The surface in question lies at the tail end of the target, a DUF5753 domain-containing protein from unclassified Streptomyces, where the last helix runs out into a short loop. It is a mixed surface. Glutamates sit at one end, arginines are spaced along it, and a greasy strip of valine, methionine and leucine lies between them, with part of a neighbouring helix alongside. The sequence used may be only one domain of the full protein.

Target sequence: MNSKPFLGLAPLEADAVSVQEYAVSAVPYLLQTRAYAEEQLRTARPHSIKQLSAQVAARLKRQDRLTGPNPVHYRALIDEAVLRRKARDPQTWTAQLEHLITTAQQPDVSLHVVPFGTGPHHIRSCLELIFFQDGHVVAYTQSSWSGHLVEEPEDVEPLRLAYDLLRDNALTPTQSVTFLRAALEEHTVMERLTAR

The binder was a nanobody, a single antibody domain that reaches its target mainly through three loops, CDR1, CDR2 and CDR3.

Starting binder sequence: QVQLVETGGGLVQAGGSLRLSCVASGGTLPIDAMGWFRQAPGKERDFVAGIYVDDGRTYYQDSVKGRFTISRDNAKNTVYLQMNSLKPEDTAVYYCKAIVRGGGRGGRTEDVWGRGTLVTVSS

Residues were numbered sequentially along each chain, not by an antibody scheme. On the target, the helical part of the surface comprised Glu185, Glu186, Thr188, Val189, Met190, Arg192, Leu193 and Thr194, with Ala195 and Arg196 in the loop beyond; Glu80, Arg84 and Lys86 lay alongside. Every structure and every effect on binding described here was computed by a structure prediction model scoring the interface; none was measured. The model could not place the starting binder reliably, so this first reference came without trustworthy contacts.

The first mutant carried Arg101→Leu, in CDR3 of the binder. From what the model said, the edit likely diminished binding. Neither version was placed reliably, so contacts could not explain the result. The edit did remove a positive charge, which may have mattered near a surface containing glutamates. The starting binder stayed the reference.

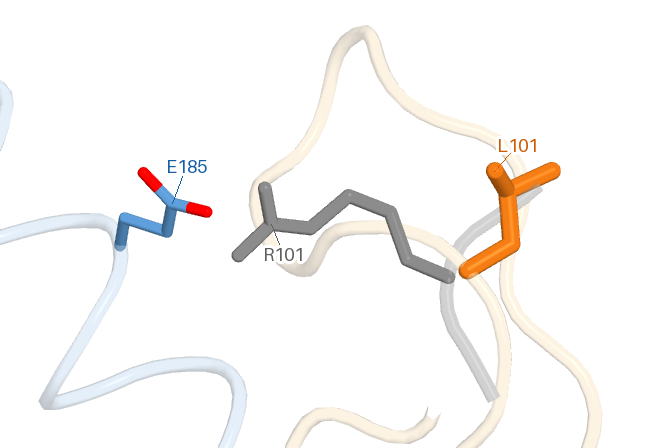
Arg101→Leu in close-up, with the old side chain in gray, the new one in orange and target residue Glu185 in blue. Throughout, dashed lines are the polar contacts of just the one model drawn; the description keeps to bonds found in a majority of the models.

Next came Ala33→Asp, in CDR1. For this mutant, predicted binding to the target was lower than for the reference. There was again no dependable pose to consult. Aspartate is larger than alanine and charged, and a charge without a suitable partner is costly; that is a possible reason, not a demonstrated one. The reference was unchanged.

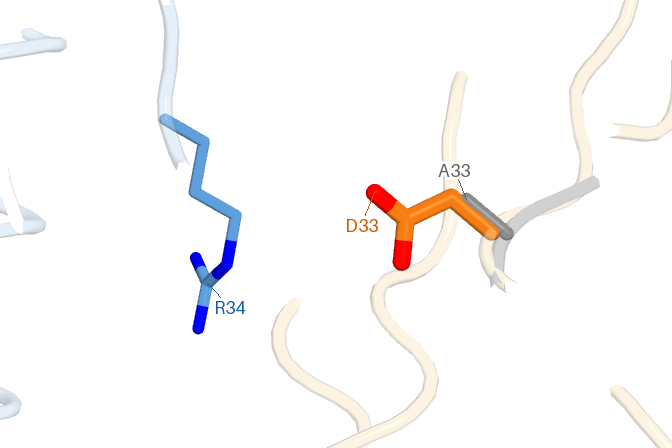
Ala33→Asp in close-up, with the old binder laid onto the new pose and target residue Arg34 drawn.

Lys97→Val changed a residue in CDR3. The edit left the binder's modelled hold on the target looser than the reference's. Valine is shorter than lysine and has no charge, so a polar contact may have been lost, but the uncertain poses could not show one. The reference stood.

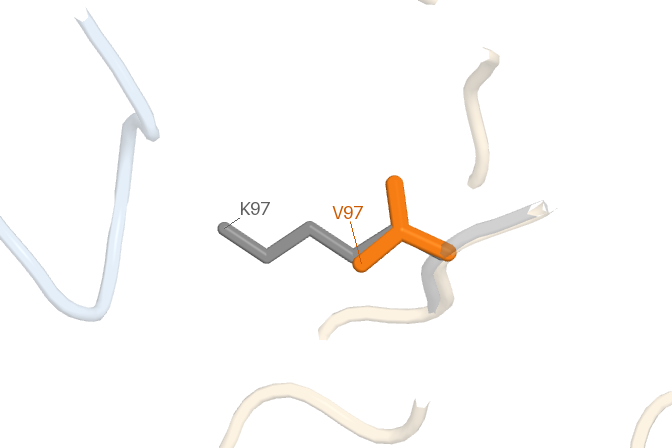
Lys97→Val in close-up, with the old binder laid onto the new pose and no target residue close enough to be drawn.

Tyr59→Trp/Lys97→Met paired a CDR2 edit with another replacement at position 97. From what the model said, the pair likely diminished binding. Methionine is nearly as long as lysine but uncharged, so the missing charge may have contributed. The tryptophan could equally have been at fault, and no reliable contacts separated the two. The reference was kept.

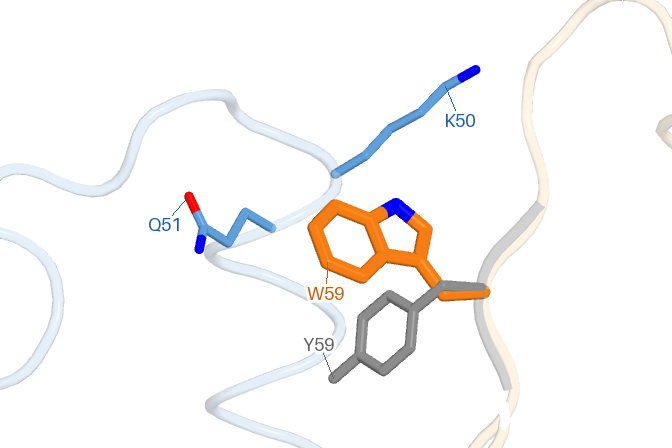
Tyr59→Trp in close-up, with the old binder laid onto the new pose and target residues Lys50 and Gln51 drawn.

Met34→Tyr placed a bulky aromatic ring in CDR1. For this mutant, predicted binding was lower. The ring may have been hard to accommodate where a flexible, greasy side chain had been, though without a firm pose this remained a guess. The reference did not change.

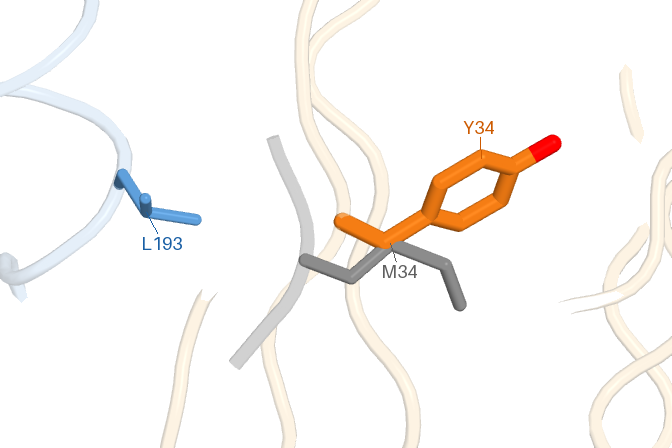
Met34→Tyr in close-up, with target residue Leu193 drawn.

Ala33→Phe/Lys97→Asp combined a large aromatic in CDR1 with a reversed charge in CDR3. The double edit left the computed hold on the target looser than the reference's. Either the added bulk or the switch from positive to negative could have been responsible; the unreliable poses did not say which. The reference carried on.

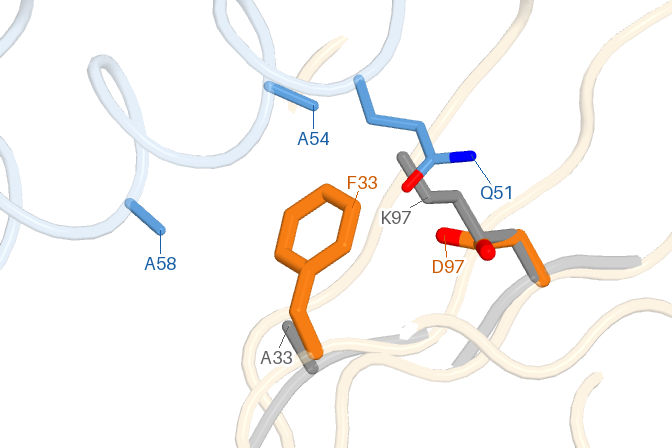
Ala33→Phe/Lys97→Asp in close-up, with the old binder laid onto the new pose and target residues Gln51, Ala54 and Ala58 drawn.

Lys97→Asn kept a polar side chain at position 97 but gave up the charge and much of the length. From what the model said, this edit likely diminished binding. Polarity alone apparently did not replace lysine, although no dependable contacts were available to show why. The starting binder remained the reference.

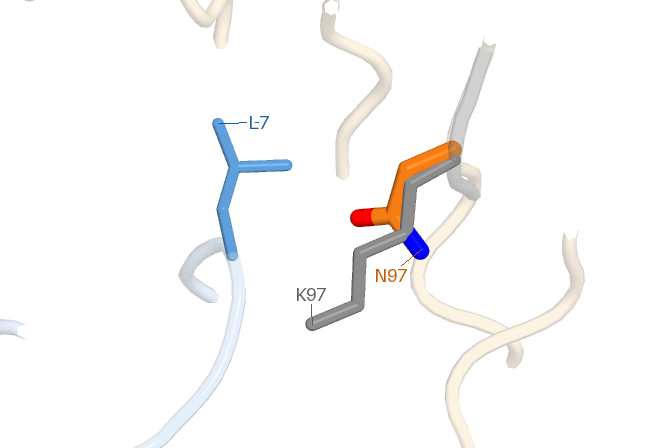
Lys97→Asn in close-up, with the old binder laid onto the new pose and target residue Leu7 drawn.

Thr109→Tyr enlarged a small polar residue in CDR3. For this mutant, predicted binding to the target was much higher, and the model now placed the complex with confidence. Tyr109 hydrogen-bonded to the target's Glu185 and lay against Val189 and Arg192, while its backbone hydrogen-bonded to Arg192. A plausible reason is that tyrosine offered both a broad ring and a polar group, suiting a spot where greasy and charged residues meet. This mutant became the reference.

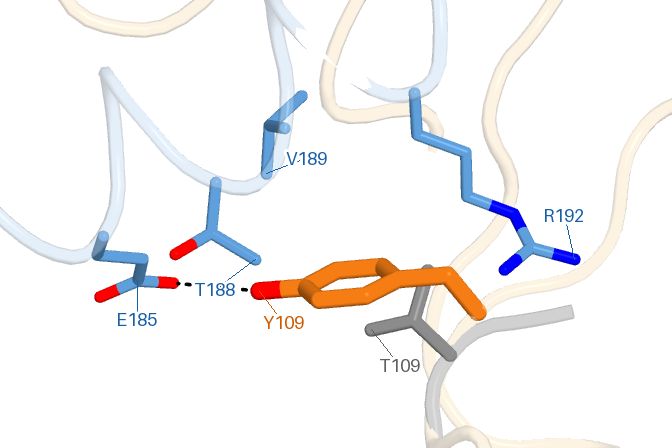
Thr109→Tyr in close-up, with target residues Glu185, Thr188, Val189 and Arg192 drawn.

Asp55→Asn/Tyr109→Arg edited CDR2 and CDR3 together. The pair left the modelled hold on the target tighter than the reference's. Asp55 had sat near Glu186, negative beside negative; Asn55 hydrogen-bonded to that glutamate instead. Arg109 formed a salt bridge with Glu185 and kept its predecessor's contacts with Val189 and Arg192, including the backbone hydrogen bond. The binder's Arg57 also came to rest on Glu186, while Arg101 gave up a salt bridge with Glu185. Better charge matching to the two glutamates probably helped, but the edits were not tested apart. The double mutant became the reference.

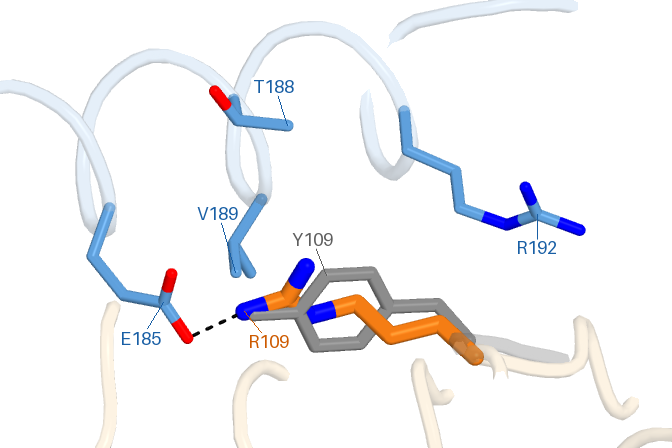
Tyr109→Arg in close-up, with target residues Glu185, Thr188, Val189 and Arg192 drawn.

Ile51→Val/Arg57→Tyr made two changes in CDR2. From what the model said, the pair likely diminished binding. Position 51 grazed Met190 and Leu193 both before and after. Arg57 had held Glu186 through a salt bridge, despite lying near the like-charged Arg84; Tyr57 turned to Glu80 with a hydrogen bond and rested on Arg84. Losing the salt bridge is the likelier cause, though the pairing leaves some doubt. The reference was retained.

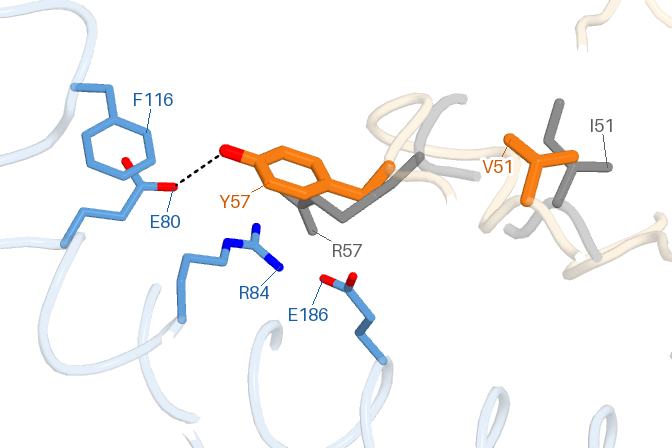
Ile51→Val/Arg57→Tyr in close-up, with target residues Glu80, Arg84, Phe116 and Glu186 drawn.

Ala33→Val/Tyr59→Ile touched CDR1 and CDR2. For this mutant, predicted binding was much lower. Val33 reached more of the greasy strip, touching Val189 and Met190 as well as Leu193. Ile59 still covered Met190 but lost tyrosine's hydrogen bond to Glu186, and the binder's Asp111 no longer lay against Arg192. The lost polar contact may have contributed, but so large a drop was not fully explained, and neither edit could be blamed alone. The reference held.

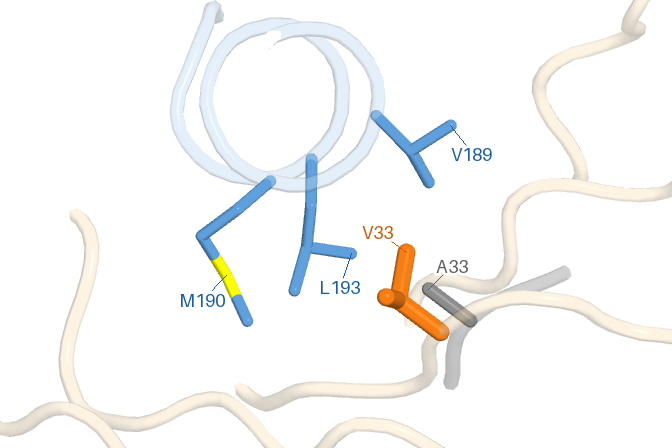
Ala33→Val in close-up, with target residues Val189, Met190 and Leu193 drawn.

Ala33→Leu/Arg109→Leu placed leucine in both CDR1 and CDR3. The double edit left the predicted hold on the target far looser than the reference's, and the model lost its confident placement. In the reference, Arg109 had made the salt bridge with Glu185. Leucine cannot make one, which may explain part of the fall, but the bulkier residue at 33 was changed at the same time. The reference was unchanged.

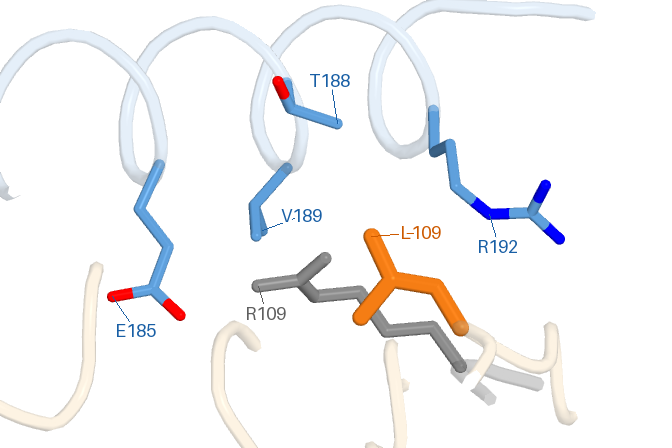
Arg109→Leu in close-up, with target residues Glu185, Thr188, Val189 and Arg192 drawn.

Tyr52→Gly stripped a CDR2 residue of its side chain. From what the model said, the edit likely diminished binding. Tyr52 had covered Glu186, Val189 and Met190; Gly52 only grazed Met190, and the binder's Ile99 also drew away from Val189. With a single edit, the lost aromatic surface is a reasonable explanation. The reference stayed in place.

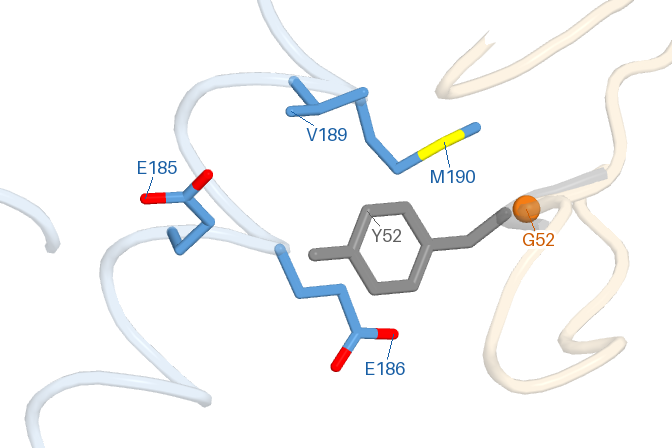
Tyr52→Gly in close-up, with target residues Glu185, Glu186, Val189 and Met190 drawn.

Ala33→Val/Asp111→Glu joined a CDR1 edit to a slightly longer acid in CDR3. For this mutant, predicted binding was much lower. Glu111 kept the salt bridge with Arg192 but no longer lay against it. Val33 touched Val189 as well as Leu193, while Tyr59 lost its hydrogen bond to Glu186 and Arg57 its packing there. The added bulk may have shifted neighbouring residues, but the contacts did not show which edit mattered more. The reference was kept.

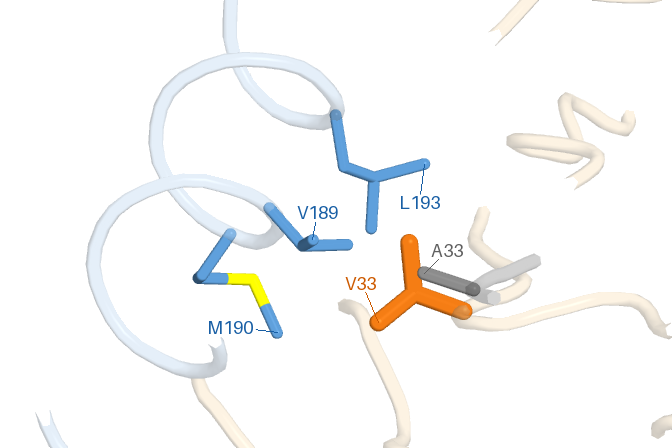
Ala33→Val in close-up, with target residues Val189, Met190 and Leu193 drawn.

Lys97→Leu returned to CDR3. The edit left the modelled hold on the target looser than the reference's. Lys97 had hydrogen-bonded to the backbone of Arg192, Leu193 and Ala195 while resting on Leu193. Leu97 kept only the greasy contact. Arg101 regained a salt bridge with Glu185, yet this did not make up the difference. Loss of lysine's polar reach is the likely reason, and it fits the earlier replacements at this position. The reference was not displaced.

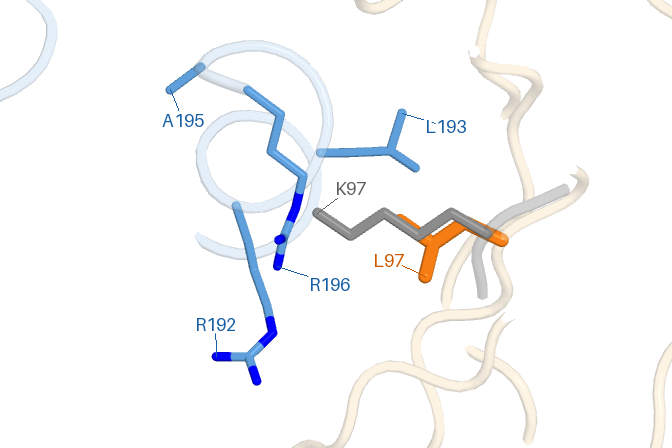
Lys97→Leu in close-up, with target residues Arg192, Leu193, Ala195 and Arg196 drawn.

The best design overall was therefore the Asp55→Asn/Thr109→Arg mutant of the starting binder, predicted to bind far better than the start.

Final binder sequence: QVQLVETGGGLVQAGGSLRLSCVASGGTLPIDAMGWFRQAPGKERDFVAGIYVDNGRTYYQDSVKGRFTISRDNAKNTVYLQMNSLKPEDTAVYYCKAIVRGGGRGGRREDVWGRGTLVTVSS

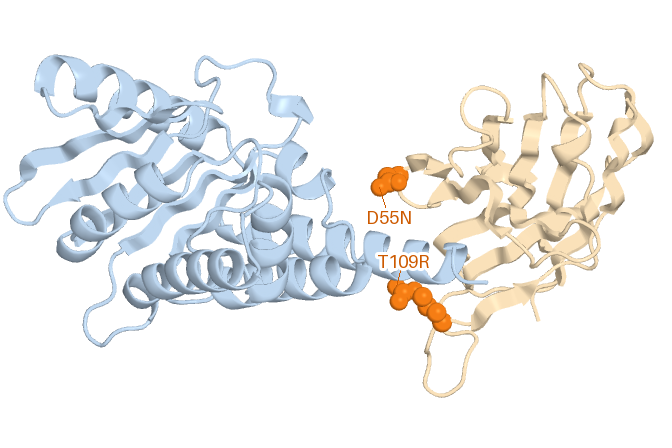
The whole final complex, with the target in pale blue, the binder in pale orange and the side chains that differ from the start as orange spheres.

Taken together, the predictions favoured a binder that matched charge at both ends of this surface and covered the greasy strip between. At position 109, facing Glu185, they favoured a large side chain with a polar or positive end: tyrosine far outdid threonine, and arginine did better still, though it arrived with Asn55. Near Glu186, a neutral hydrogen-bonding residue at 55, arginine at 57 and tyrosine at 59 all looked suitable, although none of these was tested alone. Tyr52 was worth keeping for its aromatic cover over Val189 and Met190.

Lys97 was the most consistent lesson: no replacement, whether greasy, polar or acidic, matched it. Acids suited the arginines, with Asp111 pairing with Arg192, and Glu44 and Asp46 with Arg196; the last two were never varied. At position 33, beside Leu193, the predictions favoured small alanine. Aspartate did worse there by itself, while larger greasy residues failed only in company, so the case against them is weaker. The things to avoid were acids facing Glu185 or Glu186, greasy replacements for residues making polar contacts, and the assumption that extra greasy contact makes up for a lost polar one.